# Recognising an exposed loop on ribosomal protein bL21

A surface that mixes charged side chains, exposed backbone and small nonpolar groups poses a chemical problem: a binder must cover the nonpolar parts while compensating the polar ones for lost water. Here a nanobody faced such a site, a loop and neighbouring strands on the bacterial large ribosomal subunit protein bL21. All structures and outcomes were computed predictions, and no binding was measured.

Target sequence: MYAVIKTGGKQYRVVSGEKIKVEQIPAEVGAEITLDQVLMVGEGESVKIGSPLVPGATVTAKVIAQGRHPKVKIFKMRRRKHYQKHQGHRQNFTEIEISGIAA

Starting nanobody: DVQLVESGGGLVQPGGSLRLSCAASGFTSSLSFMGWFRQAPGKEREFIGAIRLSTGTTFYAVSVKGRFTISRDNSKNTLYLQMNSLRPEDTAVYYCAAKDGSYGYNYEYDYWGQGTLVTVSS

This is the structural model for those sequences.
């Protein structure tokens, strides 16, 4: 069983046990939360597509980390283009582990 | 700079409802999140739910999803927690908290209220 969820303005295709990084969620590490913006649920050949959300569908997840994306490190540029530009600030993220999908 | 004051706690029977309020005052314009936590005697503080102030997006702990609802009144700088279908295990001191987005990537909440007691018992 997989689901497509929307959080932080982005969509993610997820299965139970999968770890993903999403836009910061204001929960402590170890908290178990519900993500209820479920756009699609699939199992085998069966697909439920939301209009826009699948009614009654939920995804549960555990917060496993709060962090920022690492800065890009500059390597020696012997045979590569030297240009590696770090635009803007490091973005905040929350890493979650999908604990279940219920449709 | 930010003060949070909870109200609305009390004694309620199982199956009952309460609405908690959290009035925010001071320099609130830089707040990024507001949320609710609870702590039962002898237990660690537990996340209940929160709202991202820029979008109004709400997040809930699994333990309260479907029973508790977070909302806000921007004109009064007030956060609400509507608690329905209350159970004895919801008995705790409930805290309002706020995170200031101007303090970089600190993931801890910066401001806390003094708490309001909710007791669910017959």
């Amino acid at each position: 069983m997989y689901a497509v969820i929307k959080t932080g303005g982005k969509q993610y295709r997820v299965v139970s046990g999968e770890k993903i990084k999403v836009e910061q969620i204001p929960a402590e590490v170890g908290a178990e939360i519900t993500l209820d913006q479920v756009l699609m649920v699939g199992e085998g050949e069966s697909v439920k597509i939301g209009s826009p959300l699948v009614p009654g569908a939920t995804v549960t997840a555990k917060v496993i980390a709060q962090g920022r994306h690492p800065k890009v490190k500059i390597f020696k540029m012997r045979r590569r283009k030297h240009y590696q530009k770090h635009q803007g600030h490091r973005q905040n993220f929350t890493e979650i582990e999908i604990s279940g999908i219920a449709a | 700079d930010v003060q949070l004051v909870e109200s609305g706690g009390g004694l309620v029977q199982p199956g009952g409802s309460l609405r908690l309020s959290c009035a925010a005052s001071g320099f609130t314009s830089s707040l990024s999140f507001m949320g609710w936590f609870r702590q039962a005697p002898g237990k660690e503080r537990e996340f209940i739910g929160a709202i991202r102030l820029s979008t109004g997006t709400t997040f809930y702990a699994v333990s309260v999803k479907g029973r508790f609802t977070i909302s806000r009144d921007n004109s009064k700088n007030t956060l609400y927690l509507q608690m329905n279908s209350l159970r004895p295990e919801d008995t705790a001191v409930y805290y309002c908290a706020a995170k200031d987005g101007s303090y970089g990537y600190n993931y801890e909440y910066d401001y806390w209220g003094q708490g309001t007691l909710v007791t669910v018992s017959s």

Numbering is sequential along each chain and follows no antibody scheme. Every mutation was in the nanobody, and each candidate was compared with the baseline, the best design so far.

## 1. Positions 99 and 110

The first candidate had tyrosine in place of Lys99, which grazed target Gln24, and phenylalanine in place of Asp110, which had no stable contact. Predicted binding improved, and both CDR3 mutations were kept. Tyr99 lay against target Gln24 and Phe110 against Pro26, while the pose shifted and the binder's Gly101 backbone hydrogen-bonded to target Asn92. The rings probably covered the loop better than the charged groups had.

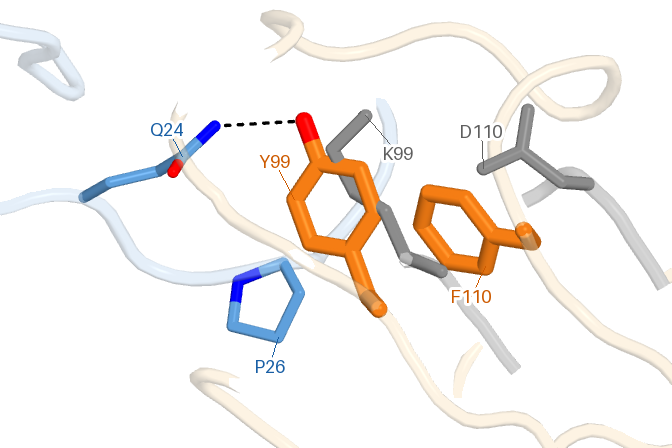
Tyrosine and phenylalanine in place of Lys99 and Asp110, with old side chains gray, new ones orange, and target Gln24 and Pro26 blue. The close-ups each come from a single predicted structure, whose polar contacts are dashed; the text follows the consensus of the predictions, so the two can differ.

## 2. Position 105

Phenylalanine stood in place of Tyr105, a CDR3 residue that touched target Pro26, Ala27, Glu28 and Gln66 and hydrogen-bonded to the Glu28 backbone. The modelled interaction got stronger, making this the baseline. The ring stayed against Pro26 and Gln66, and the binder's Tyr107 took over the backbone bond. Removing the hydroxyl may have freed that site for a better-placed partner.

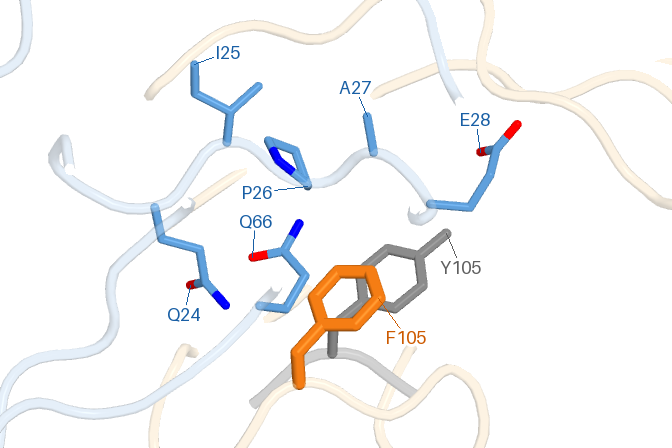
Phenylalanine in place of Tyr105, with target Pro26, Glu28 and Gln66.

## 3. Positions 54, 58, 59 and 103

CDR2 received arginine in place of Ser54 and isoleucine in place of both Thr58 and Phe59; only Phe59 had a steady contact, with target Ile25. CDR3 received threonine in place of Tyr103, whose backbone bonded to target Asn92. This was a better predicted binder, and all four mutations were carried forward.

Arg54 formed a salt bridge with target Glu23, and Ile59 reached target Ile33 as well as Ile25. Ile58 made no lasting contact, Thr103 kept the backbone bond, and the binder's Ser102 backbone gained one to target Arg68. Charge pairing and aliphatic packing plausibly contributed, although neither was isolated.

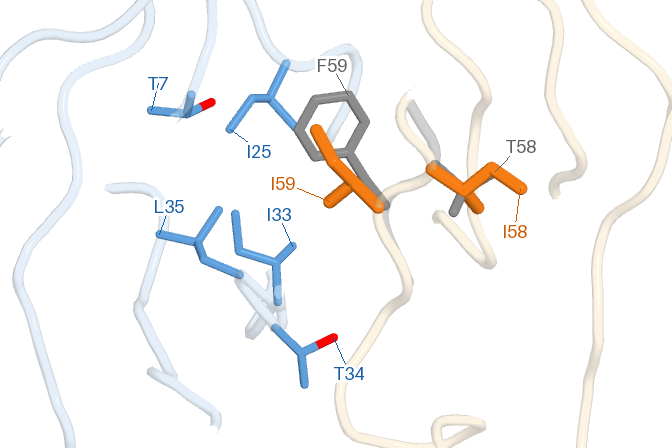
Isoleucines in place of Phe59 and Thr58, with target Ile25 and Ile33.

## 4. Positions 50, 52, 59 and 105

Tyrosines went in place of Ala50, which touched target Pro26, and Arg52, which paired with Glu23 and bonded to the target backbone. With them came phenylalanine in place of Ile59 and histidine in place of Phe105, altering contacts with the target's isoleucines and Pro26. Predicted binding was greatly reduced, and no reliable pose emerged. Crowding at position 50 or the lost charge could have been responsible.

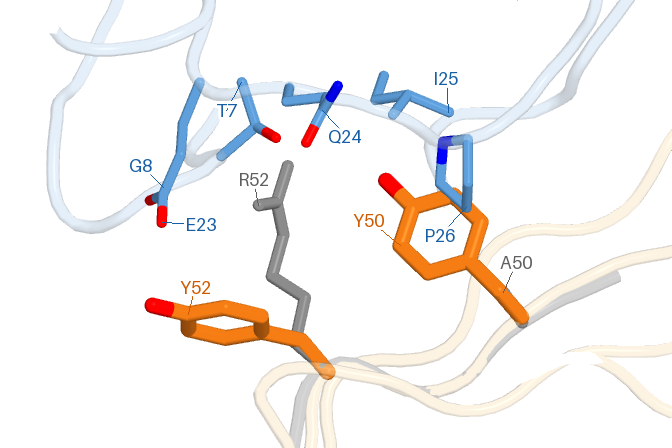
Tyrosines in place of Arg52 and Ala50, overlaid on the baseline pose with target Glu23 and Pro26.

## 5. Positions 52 and 107

This candidate carried aspartate in place of Arg52, a partner of target Glu23, and threonine in place of Tyr107, which hydrogen-bonded to target Glu28. The modelled interaction weakened. Asp52 only brushed target Gly8, and Thr107 had no steady contact. Lost polar bonds and an acid placed near Glu23 were likely causes.

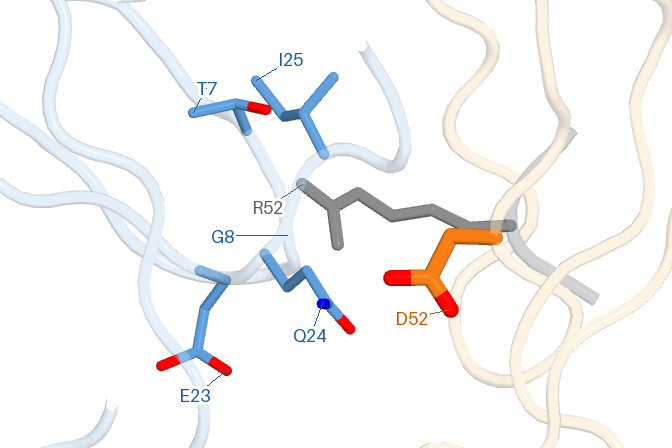
Aspartate in place of Arg52, with target Gly8 and Glu23.

## 6. Position 110

Aspartate returned in place of Phe110, which rested on target Pro26. This single mutation was predicted to be strongly deleterious. Asp110 made no stable contact, and both CDR2 arginines lost their salt bridges to target Glu23. The ring therefore seemed to steady the wider interface as well as cover the proline.

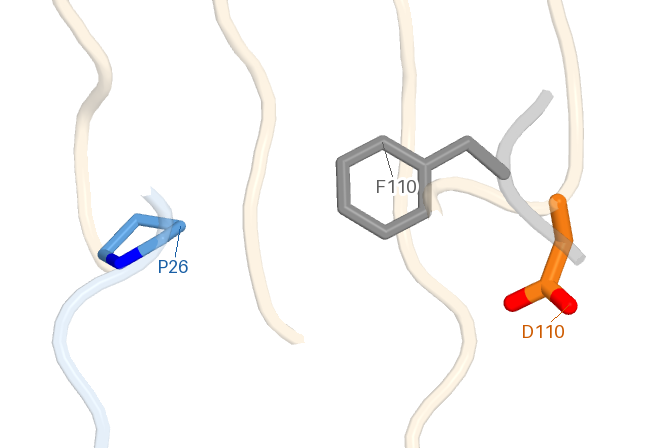
Aspartate in place of Phe110, with target Pro26.

## 7. Positions 33 and 54

Leucine was put in place of Phe33, the CDR1 ring against target Gln24 and Pro26, and serine in place of Arg54, which paired with target Glu23. The candidate was a much poorer predicted binder, without a dependable pose. Losing the ring, the charge or both could explain this.

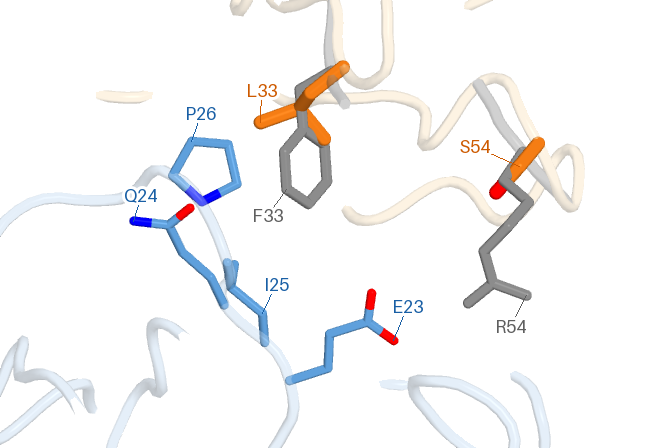
Leucine and serine in place of Phe33 and Arg54, overlaid on the baseline pose with target Glu23, Gln24 and Pro26.

## 8. Positions 102, 103, 105 and 106

CDR3 took threonine in place of Ser102 and tyrosine in place of Thr103, whose backbones bonded to target Arg68 and Asn92. It also took tyrosine in place of Phe105, on target Pro26, and aspartate in place of the unengaged Asn106. Together these were expected to hurt. Both backbone bonds survived, but Tyr105 reclaimed the target's Glu28 backbone and binder Tyr107 lost its bonds to that residue, again suggesting competition between the tyrosines.

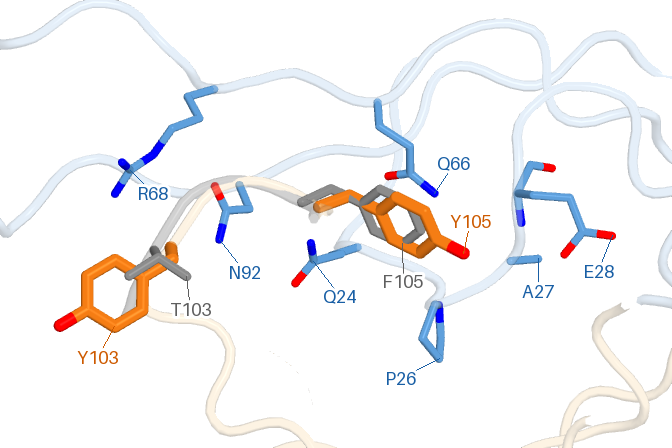
Tyrosines in place of Phe105 and Thr103, with target Glu28 and Asn92.

## 9. Positions 54, 59, 101 and 104

The mutations were tyrosine in place of Arg54, phenylalanine in place of Ile59, lysine in place of Gly101 and tryptophan in place of Gly104. The first three had engaged target Glu23, the isoleucine pair and Asn92, respectively; Gly104 had grazed Arg68 and Asn92. Predicted binding fell sharply. Tyr54 offered Glu23 only a hydrogen bond, Phe59 traded target Ile33 for Leu35, Lys101 lost the backbone bond, and Trp104 found no partner. Weaker polar anchoring was a plausible cause.

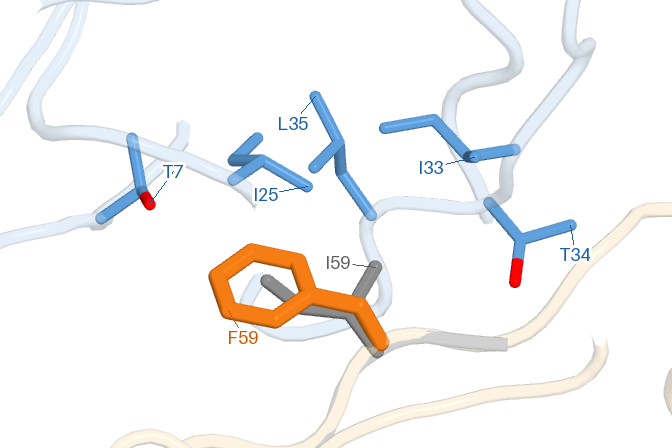
Phenylalanine in place of Ile59, with target Ile25, Ile33 and Leu35.

## 10. Positions 59, 103, 105 and 110

Four starting residues returned: phenylalanine in place of Ile59, tyrosines in place of Thr103 and Phe105, and aspartate in place of Phe110. The outgoing residues' target partners included Ile33, Asn92 and Pro26. The modelled interaction became far weaker. Positions 105 and 110 left Pro26, and the CDR3 backbone bonds to Asn92 disappeared. Given candidate 6, Asp110 alone might have sufficed.

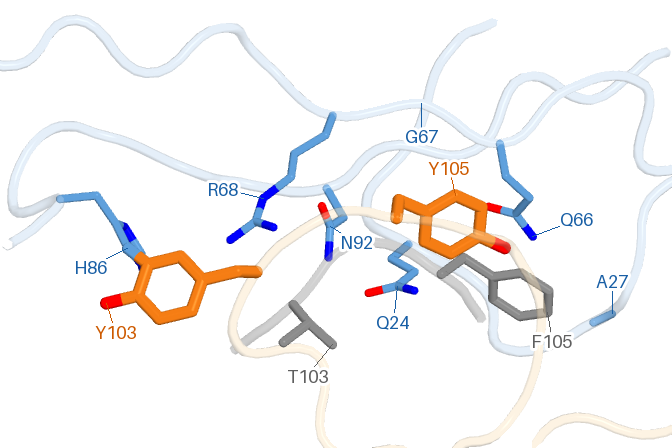
Tyrosines in place of Phe105 and Thr103, with target Gly67, Arg68 and Asn92.

## 11. Positions 57 and 59

Tyrosine went in place of Thr57, which skimmed target Gln37, and methionine in place of Ile59, on target Ile25 and Ile33. Predicted binding was essentially unchanged, and the baseline stood. Tyr57 settled against Gln37 while Met59 kept only Ile25, so a gain may have offset a loss.

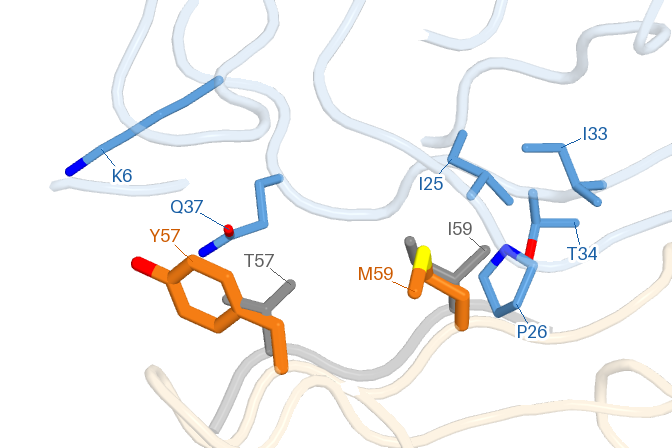
Methionine and tyrosine in place of Ile59 and Thr57, with target Ile25, Ile33 and Gln37.

## 12. Positions 52, 101, 105 and 107

This candidate combined tyrosine in place of Arg52, isoleucine in place of Gly101, valine in place of Phe105 and leucine in place of Tyr107. Their respective target partners had included Glu23, Asn92, Pro26 and Glu28. The set was predicted to be severely deleterious. With no trustworthy pose, contacts could not identify the cause.

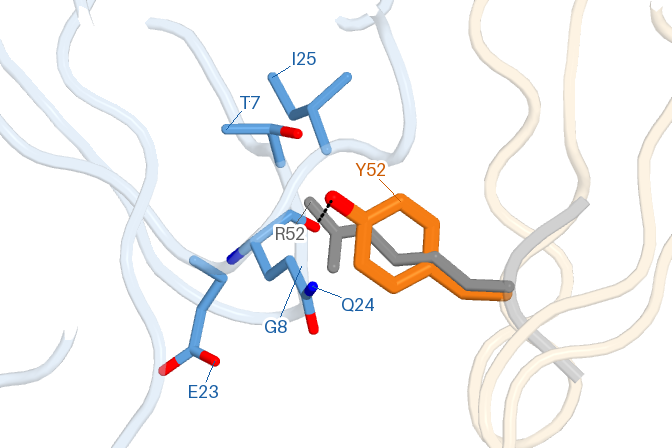
Tyrosine in place of Arg52, with target Glu23 and Gln24.

## 13. Positions 54, 99, 103 and 105

Serine stood in place of Arg54, leucine in place of Tyr99, and tyrosines in place of Thr103 and Phe105. Among them, the old residues had contacted target Glu23, Gln24, Asn92 and Pro26. A far poorer predicted binder resulted. Ser54 and Tyr103 were disengaged, Leu99 scarcely reached Gln24, and Tyr105 kept only target Gln66. Several losses probably added together.

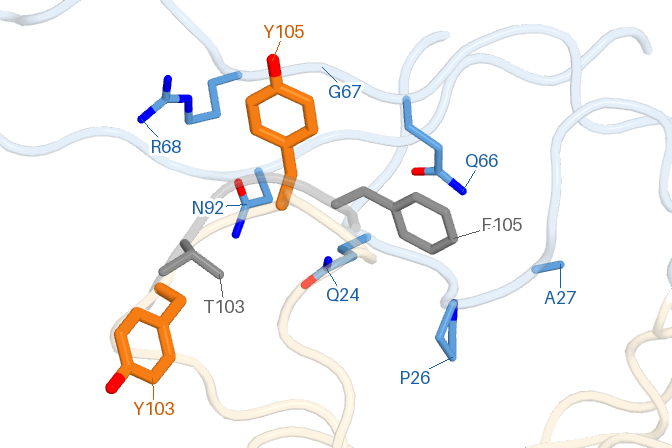
Tyrosines in place of Phe105 and Thr103, with target Pro26, Gln66 and Asn92.

## 14. Position 104

Tyrosine was tried in place of Gly104, which lightly touched target Arg68 and Asn92. The mutation was predicted to be roughly neutral and was not kept. Tyr104 lay against Arg68 and hydrogen-bonded to the target's Gln66 backbone. These added contacts brought no evident benefit, perhaps because desolvation or backbone strain offset them.

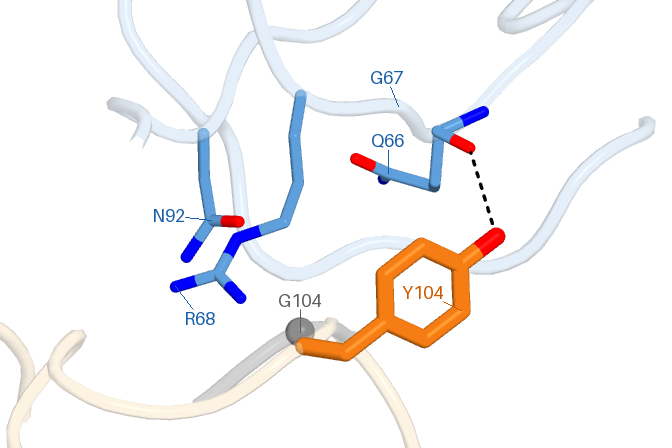
Tyrosine in place of Gly104, with target Gln66 and Arg68.

## 15. Positions 99 and 102

Arginine went in place of Tyr99, which touched target Gln24 and hydrogen-bonded to Asn92, and aspartate in place of Ser102, whose backbone bonded to target Arg68. The pair was expected to hurt considerably. Arg99 hydrogen-bonded to Gln24, but Asp102 formed no salt bridge with Arg68, and binder Gly101 and Phe105 lost target Asn92 and Pro26. The new charges may have displaced CDR3.

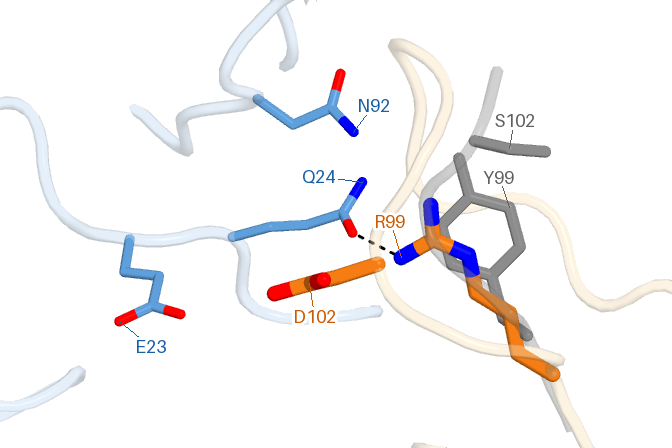
Arginine and aspartate in place of Tyr99 and Ser102, with target Gln24 and Asn92.

## 16. Positions 33 and 99

Leucine in place of Phe33 and serine in place of Tyr99 changed two residues that lay against target Gln24. Predicted binding was much reduced, and the nanobody could not be placed with confidence. The smaller side chains presumably covered the loop less well.

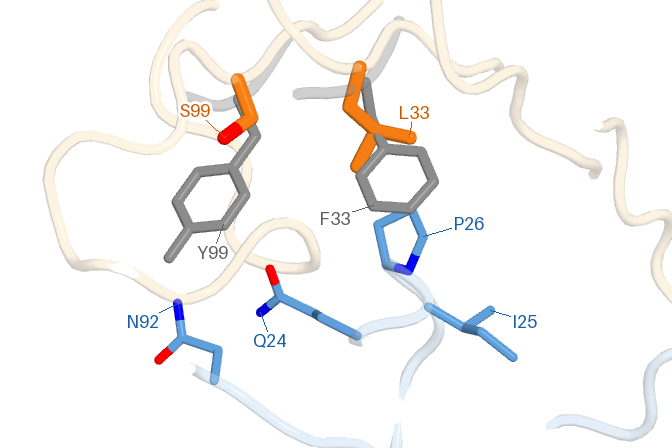
Leucine and serine in place of Phe33 and Tyr99, overlaid on the baseline pose with target Gln24 and Pro26.

## 17. Positions 104 and 105

Arginine stood in place of Gly104, beside target Arg68, and isoleucine in place of Phe105, on target Pro26, Ala27 and Gln66. The modelled interaction got much weaker, leaving no credible pose. Repulsion from Arg68 and loss of the flat ring were both possible reasons.

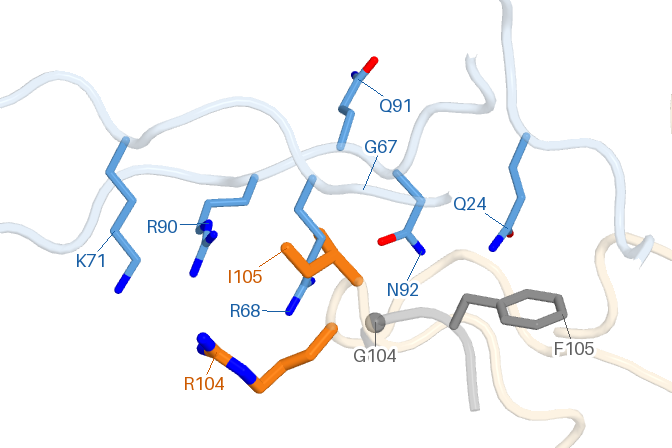
Isoleucine and arginine in place of Phe105 and Gly104, overlaid on the baseline pose with target Arg68 and Asn92.

## The resulting design

Candidate 3 was the best overall and a far better predicted binder than the start, with a moderately confident modelled interface. It carried Arg54, Ile58, Ile59, Tyr99, Thr103, Phe105 and Phe110.

Final nanobody: DVQLVESGGGLVQPGGSLRLSCAASGFTSSLSFMGWFRQAPGKEREFIGAIRLRTGTIIYAVSVKGRFTISRDNSKNTLYLQMNSLRPEDTAVYYCAAYDGSTGFNYEYFYWGQGTLVTVSS

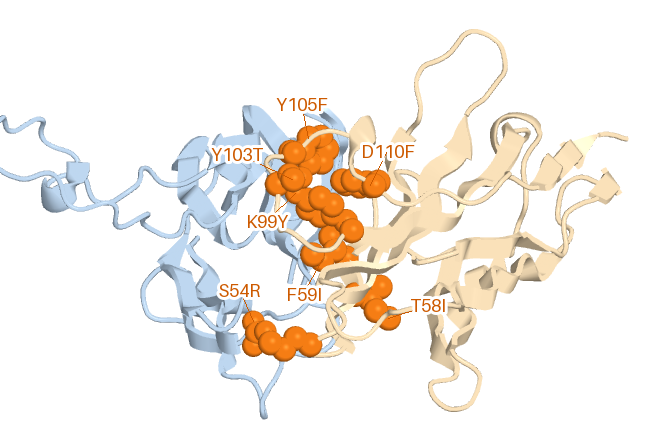
The final complex, with the target pale blue, the binder pale orange and side chains differing from the start as orange spheres.

The predictions favored aromatic cover for the target's Gln24–Ala27 loop, supplied by binder Phe33, Phe47, Tyr99, Phe105 and Phe110 alongside the small Ala50. Single mutations supported phenylalanine over tyrosine at 105 and over aspartate at 110; the other preferences rested on contacts and combined mutations.

Around this core, the favored design had arginines at 52 and 54 facing target Glu23, an aliphatic residue at 59 against target Ile25, and Tyr107 bonded to target Glu28. The backbone of binder residues 101–103 engaged target Asn92 and Arg68. Framework Tyr60, Val62 and Lys65, never varied, held the target's Glu32–Asp36 stretch.

The predictions argued against aspartate at 110, a hydroxyl on the ring at 105, and combinations that shrank the central rings, removed either arginine or added charge to CDR3. Extra bulk at 57 or 104 could be tolerated, but added contact there brought no predicted gain.